# A helical minibinder against a Hyphomicrobiales PPPDE domain-containing protein

Target sequence, possibly a single domain of the protein: MAAALNSAGKGQHHTSRREADQRAGQYFVEFRSRYALSYGHTFLVHGRLNARGEVGQVTADQVAGLHPAGEGPQLWSVGHVVPVPSETGPSDGDLEDEYISARFRVVMDEAQYRRVAAYIRDKQETSPMWHAVLNNCNRWVGEVAQFMGLEAPSNTLLYPADYIASLRALNNGKVKEVEFTSDRVQ

Starting binder, 93 residues: MRARDLRLAKDMDRRRRRWERLAQREVEELEARGEEVTAATLIRIGEENASSVLPDFSDLDPDDPDDVEDFFGYIGYFAYALYLFVLRYLIYN

Predicted structure:
Amino acid sequence: MAAALNSAGKGQHHTSRREADQRAGQYFVEFRSRYALSYGHTFLVHGRLNARGEVGQVTADQVAGLHPAGEGPQLWSVGHVVPVPSETGPSDGDLEDEYISARFRVVMDEAQYRRVAAYIRDKQETSPMWHAVLNNCNRWVGEVAQFMGLEAPSNTLLYPADYIASLRALNNGKVKEVEFTSDRVQ
Amino acid sequence: MRARDLRLAKDMDRRRRRWERLAQREVEELEARGEEVTAATLIRIGEENASSVLPDFSDLDPDDPDDVEDFFGYIGYFAYALYLFVLRYLIYN
Repeated sequence: MAAALNSAGKGQHHTSRREADQRAGQYFVEFRSRYALSYGHTFLVHGRLNARGEVGQVTADQVAGLHPAGEGPQLWSVGHVVPVPSETGPSDGDLEDEYISARFRVVMDEAQYRRVAAYIRDKQETSPMWHAVLNNCNRWVGEVAQFMGLEAPSNTLLYPADYIASLRALNNGKVKEVEFTSDRVQ
Repeated sequence: MRARDLRLAKDMDRRRRRWERLAQREVEELEARGEEVTAATLIRIGEENASSVLPDFSDLDPDDPDDVEDFFGYIGYFAYALYLFVLRYLIYN
């Protein structure tokens, strides 16, 4: 899927080396928070922007974040005291745009995206436990942001929407080579 | 998540934000007067302000499972909000 993207530029090759190198901004990582019956959830979506430069419809394999396993409140509640098993894919509500409470998109080229996506995949595979204070959704997302060279809020106990807003504020205007967008999507 | 769950989550979030502003303002007033802010202080402030922002449950129908679910949803949400309010203060202040 992503590995075959070079063939999409078929046709014009007389300047294609510069165009390929200058197609920065075709990929994204978007940090999100959503409403929940808990105090919310912080996660990210990632992938390739569509032909209009939009995120488009997000599928489950594009979602990453750390949350307690299961769908009931019991592990979430217990996870405020002791670590509990986690899941790192989508949780209920992550695929629904109307549940988004804050977002911050970083646009990047294919080479940057491949590195970040590999890091995300590895992190998903090495994150077996969740804890509301010591290893929560904010910390998990913040570590991805730091890998990308962004500044992450030090206070991981912020509510998810405030964490994402703070992440955006800390990095708004700091990346000159990669387009940042506000919580308004173009 | 159900559509009613989204409305409930948004209402909880709005009430929690109002509660937090009120509680934080009271803490800042104590600090400005040079008064000590302990865990007991934070719990008292949080509980006092929660009662003014929680919904009115006097019309709750105990035989309606949605009403009971909403009640415990709000109570649980605010219990965790108070937990985080105290914990954040003690860790970051």

The binder met the target mainly through two helices. Helix 1 lay along the target loop bearing Y35, A36 and L37 and reached target Y159 and D162, while the binder's N-terminal end sat by target D92, E98 and Y99. Helix 3 covered an aromatic patch of target Y39, W76 and H80, then continued toward target V133, N155 and L157.

All structures and binding outcomes described here were computed, not measured in experiments. Residues belong to the binder unless marked as the target's.

## Round 1: R16→N

The mutation R16→N in helix 1 left predicted binding about unchanged. Arginine had rested against target Y159, which the shorter asparagine only grazed, suggesting that this contact was dispensable. The starting design remained the running best.

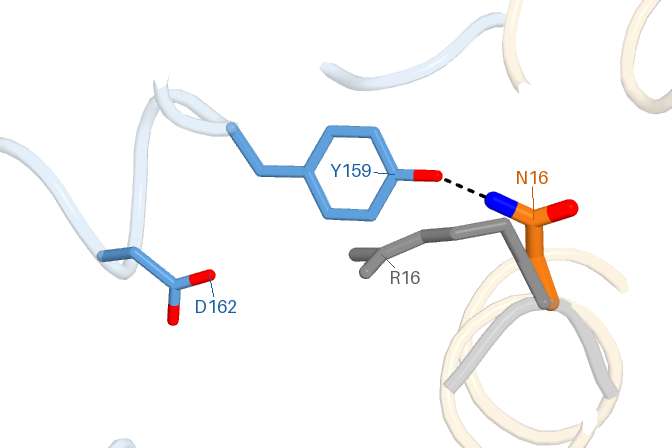
R16→N beside target Y159 and D162, with the old side chain in gray, the new one in orange and target residues in blue. These views use one predicted model apiece and draw its polar contacts as dashes; the description keeps to bonds found in a majority of the models.

## Round 2: Y80→W + Y92→N

Combining Y80→W + Y92→N in helix 3 made little difference to predicted binding. Tryptophan still touched target W76, S77 and H80, but lacked tyrosine's contact with target Y39 and its hydrogen bond to target S77. N92 let go of target N155 and L157. Either these losses mattered little or the larger ring offset them. Neither mutation was kept.

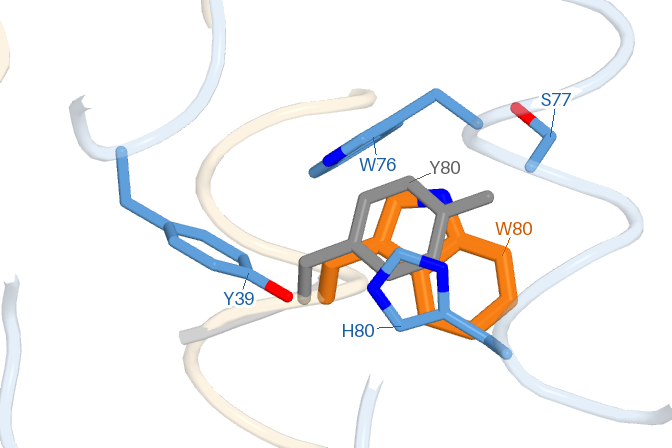
Y80→W among target Y39, W76, S77 and H80.

## Round 3: Y83→S

Y83→S in helix 3 was predicted to weaken binding and was discarded. Tyrosine had lain against target H80 and hydrogen-bonded to its backbone. Serine also carries a hydroxyl, but was apparently too short to reach. Nearby, Y80 lost its hold on target S77 and L84 shifted from target Y39 to L157, so the ring may also have helped seat its neighbours.

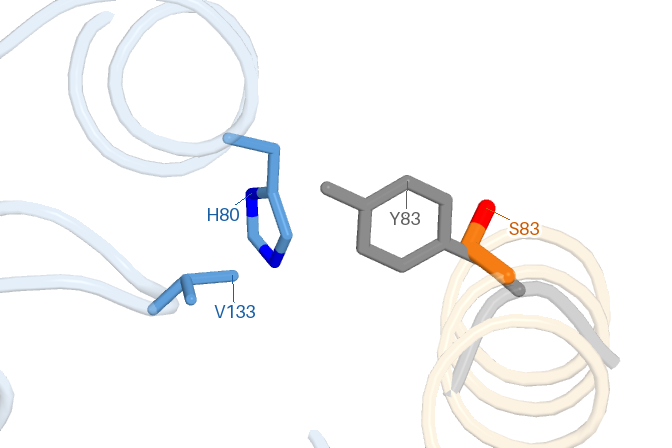
Y83→S near target H80 and V133.

## Round 4: Y77→F + A81→S

With Y77→F + A81→S in helix 3, the design was a poorer predicted binder, and the running best stood. Without the hydroxyl, residue 77 kept its contact with target S38 but lost target Y39. S81, like alanine, only skimmed target Y159. The lost contact was a plausible cause, although added polarity at position 81 could also have contributed.

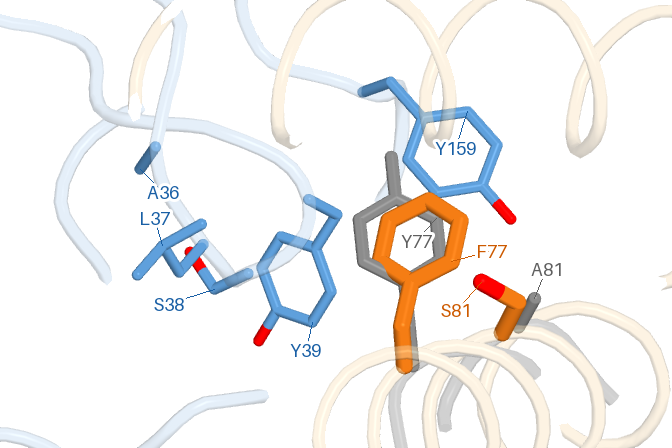
Y77→F + A81→S with target A36, L37, S38, Y39 and Y159.

## Round 5: M12→V

Predicted binding was reduced by M12→V in helix 1, so methionine stayed. It had only brushed target L37, and valine made no lasting contact. So small a difference hardly explained the result, though β-branched valine generally suits a helix less well.

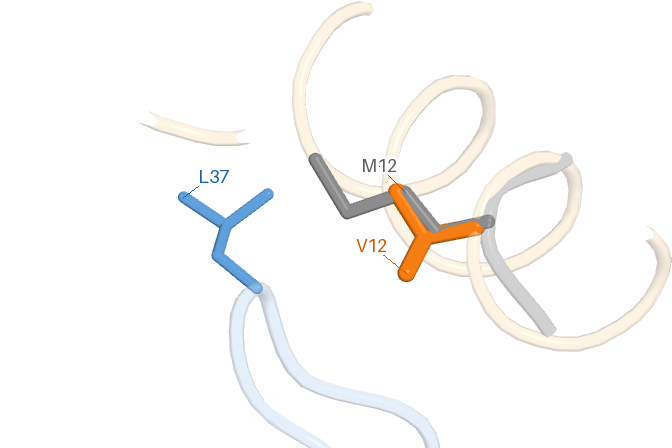
M12→V opposite target L37.

## Round 6: R17→L + Y77→F

The variant R17→L + Y77→F was expected to be a weaker binder and was set aside. In helix 1, leucine gave up arginine's salt bridge with target D162 and touched target R184 instead. R16 took over the bridge, but like charges came together: R16 near target R184, and E20 near target D162. F77 again lost target Y39. Either the altered charges or the missing hydroxyl could have been responsible.

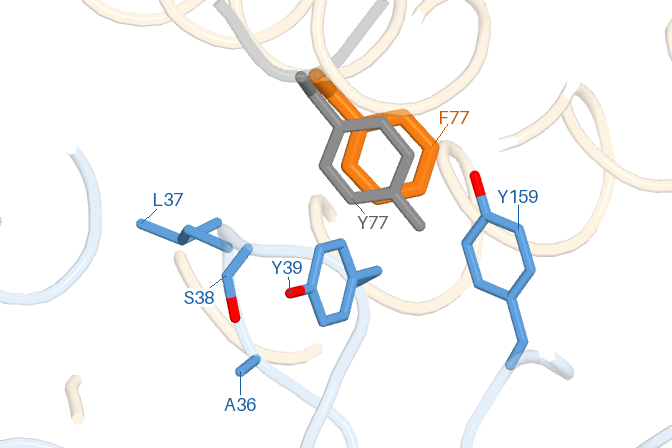
Y77→F alongside target A36, L37, S38, Y39 and Y159.

## Round 7: M1→W + L6→Y

Together, M1→W + L6→Y were predicted to diminish binding. At the N-terminus, tryptophan spread over target Y35, A36, D92 and Y99 and hydrogen-bonded to that aspartate, but methionine's backbone hydrogen bonds to target D92 and Y99 were gone. In helix 1, leucine had touched target Y35, E98 and Y99, whereas tyrosine reached only the last. The larger rings may have fitted this corner poorly, and neither was retained.

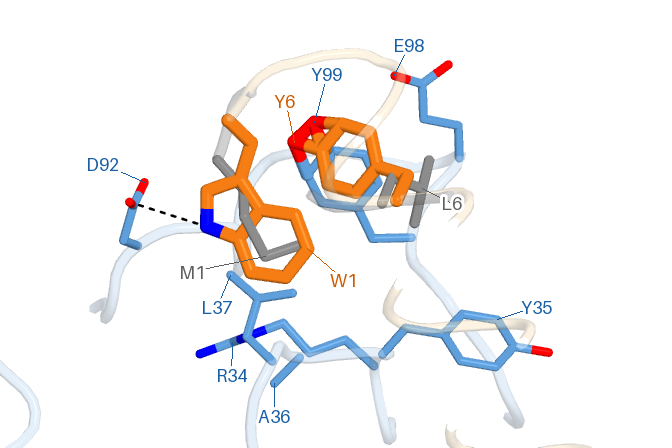
M1→W + L6→Y amid target residues including Y35, A36, D92, E98 and Y99.

## Round 8: Y80→F

Y80→F was predicted to strengthen binding and became the running best. Phenylalanine kept tyrosine's contacts with target Y39, W76, S77 and H80, losing the hydrogen bond to target S77 but gaining a backbone hydrogen bond with target Y39. Contact with target L157 passed from L87 to L84. Since tryptophan had brought no gain in round 2, albeit with a second mutation, this aromatic patch seemed to prefer a compact, wholly nonpolar ring.

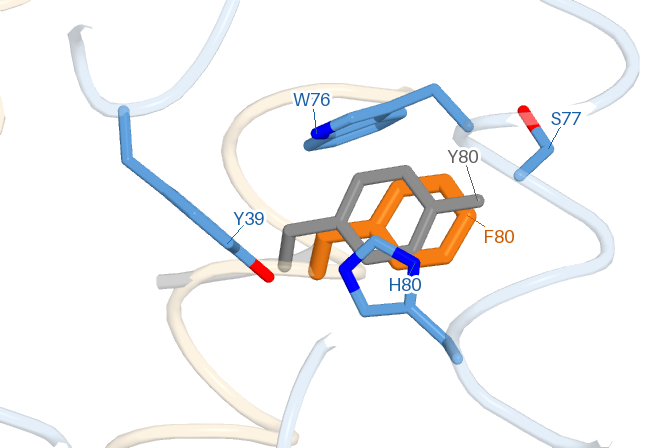
Y80→F among target Y39, W76, S77 and H80.

## Round 9: Y83→Q

Added to the design carrying F80, Y83→Q reduced predicted binding and was dropped. Glutamine still touched target H80 but made no hydrogen bond to its backbone, and L87 lost target V133. Taken with the serine result, this suggested that a polar group was insufficient without tyrosine's rigid ring to position it.

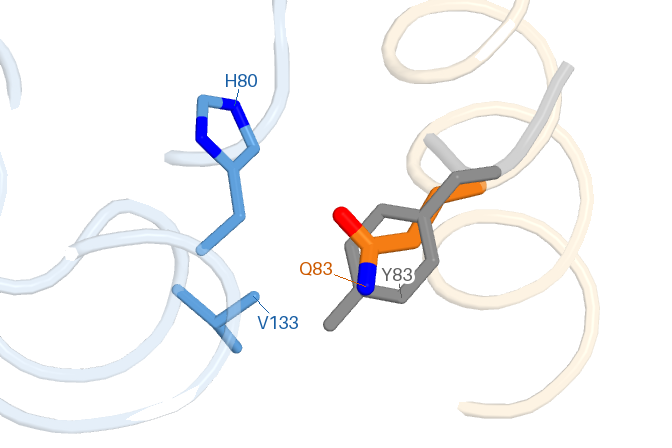
Y83→Q near target H80 and V133.

## Round 10: R88→D

Predicted binding was essentially unchanged by R88→D in helix 3. Arginine had leaned on target L157 and hydrogen-bonded to its backbone; aspartate bonded to target N155 instead. L84 lost target L157, and L87 lost target V133. Tolerance of the reversal implied that positive charge was not required here. The running best kept arginine.

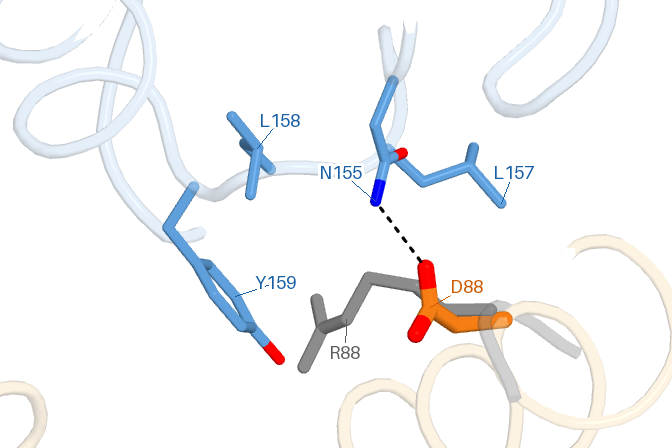
R88→D beside target N155, L157, L158 and Y159.

## Round 11: Y83→S + R88→L

Y83→S + R88→L gave a far poorer predicted binder, which was rejected. It could not be placed reliably on the target, so its contacts were unknown. The original side chains had hydrogen-bonded to the target backbone at H80 and L157, and removing both may have unmoored helix 3. Serine had already been unfavorable alone, but leucine's own effect was not isolated.

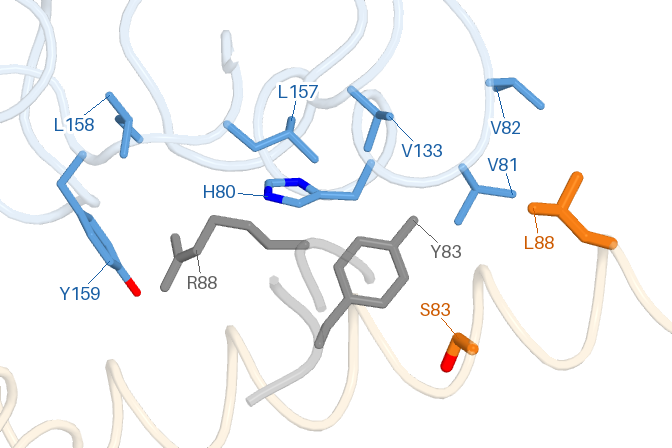
Y83→S + R88→L laid onto the earlier design's pose, near target residues including H80, V133 and L157.

## Round 12: Y92→N

On its own, Y92→N had no appreciable effect on predicted binding and was not adopted. Asparagine again lost tyrosine's contacts with target N155 and L157, and L84 also parted from target L157. In keeping with round 2, the ring at the end of helix 3 appeared to contribute little.

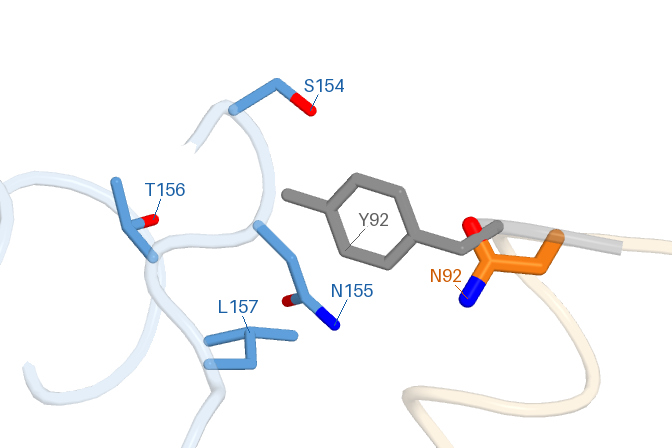
Y92→N next to target S154, N155, T156 and L157.

## Round 13: R88→Q

R88→Q was expected to bind about as well as the running best, which stayed in place. Glutamine remained against target L157 without the backbone hydrogen bond, while L84 lost touch with that residue. As with aspartate, another polar side chain seemed an adequate substitute.

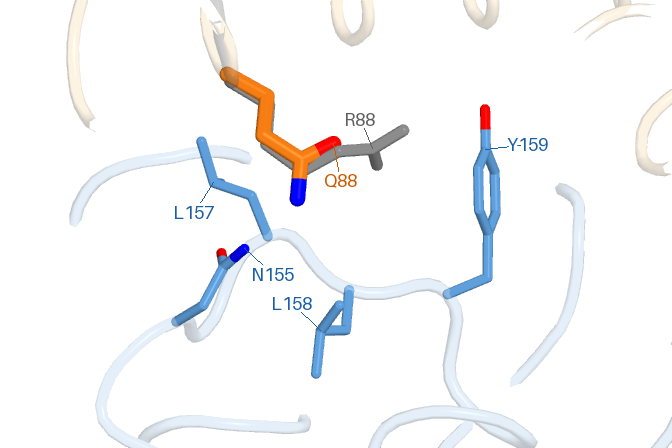
R88→Q beside target N155, L157, L158 and Y159.

## Round 14: A81→M + R88→I

Predicted binding was sharply reduced by A81→M + R88→I, and both were discarded. No dependable bound arrangement emerged to explain why. Alanine had sat at the fringe of target Y39 and Y159, where methionine may have been too bulky. Isoleucine could not supply arginine's side-chain hydrogen bond to target L157 and lacked the polarity of the tolerated replacements. Either mutation, or both, could have caused the drop.

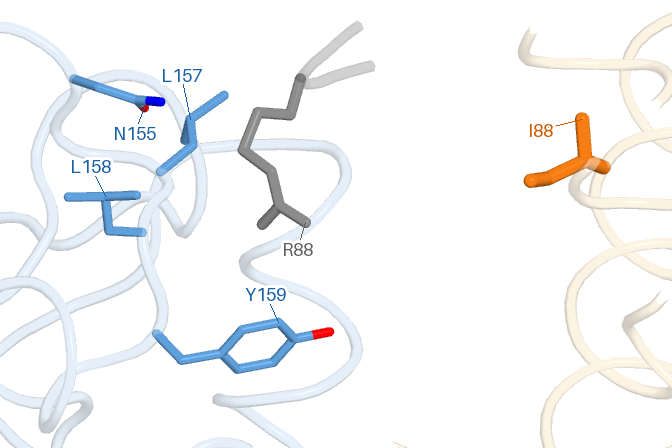
R88→I laid onto the earlier design's pose, beside target N155, L157, L158 and Y159.

## Round 15: G73→Y + G76→L

G73→Y + G76→L in helix 3 were predicted to boost binding, and both joined the running best. Neither glycine had made steady contact. Tyrosine now lay against target L37 and P73, leucine met target P73 and W76, and neighbouring F72 also engaged the proline. The pair probably buried more nonpolar surface, and replacing flexible glycines may have steadied the helix. Their separate contributions were not resolved.

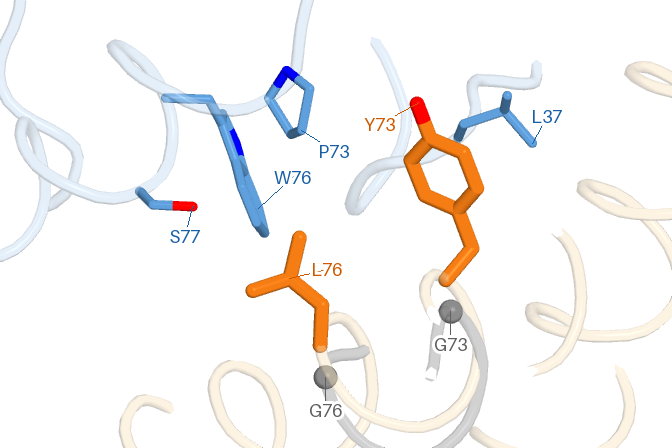
G73→Y + G76→L with target L37, P73, W76 and S77.

## The final design: G73→Y + G76→L + Y80→F

The best design overall carried these three mutations. It was a better predicted binder than the start, with a confidently modelled interface.

Final sequence: MRARDLRLAKDMDRRRRRWERLAQREVEELEARGEEVTAATLIRIGEENASSVLPDFSDLDPDDPDDVEDFFYYILYFAFALYLFVLRYLIYN

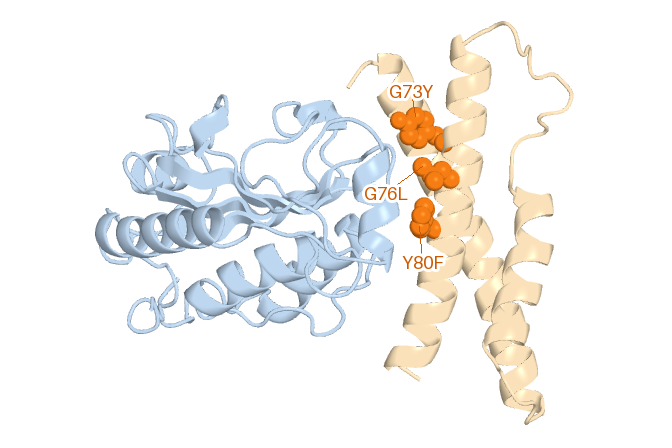
The whole final complex, with the target in pale blue, the binder in pale orange and the side chains changed from the start as orange spheres.

## What this target wants from a binder

On helix 3, the predictions favored nonpolar coverage of target Y39, P73, W76 and H80: phenylalanine at binder position 80, with tyrosine and leucine as a pair at 73 and 76. Position 83 did best as tyrosine, whose ring and hydroxyl could both engage target H80; serine and glutamine were poorer. Evidence from paired mutations alone also supported keeping Y77 and a small alanine at 81.

Around helix 1, the predictions favored retaining M12 near target L37. Less certainly, they favored M1 and L6 over a pair of bulky aromatics near target Y99, and R17 opposite target D162.

Binder positions 16 and 92 tolerated asparagine, and position 88 accepted arginine, aspartate or glutamine. Leucine and isoleucine at 88 appeared only in double mutants with large predicted losses, so they are best avoided, although their individual cost remained unknown.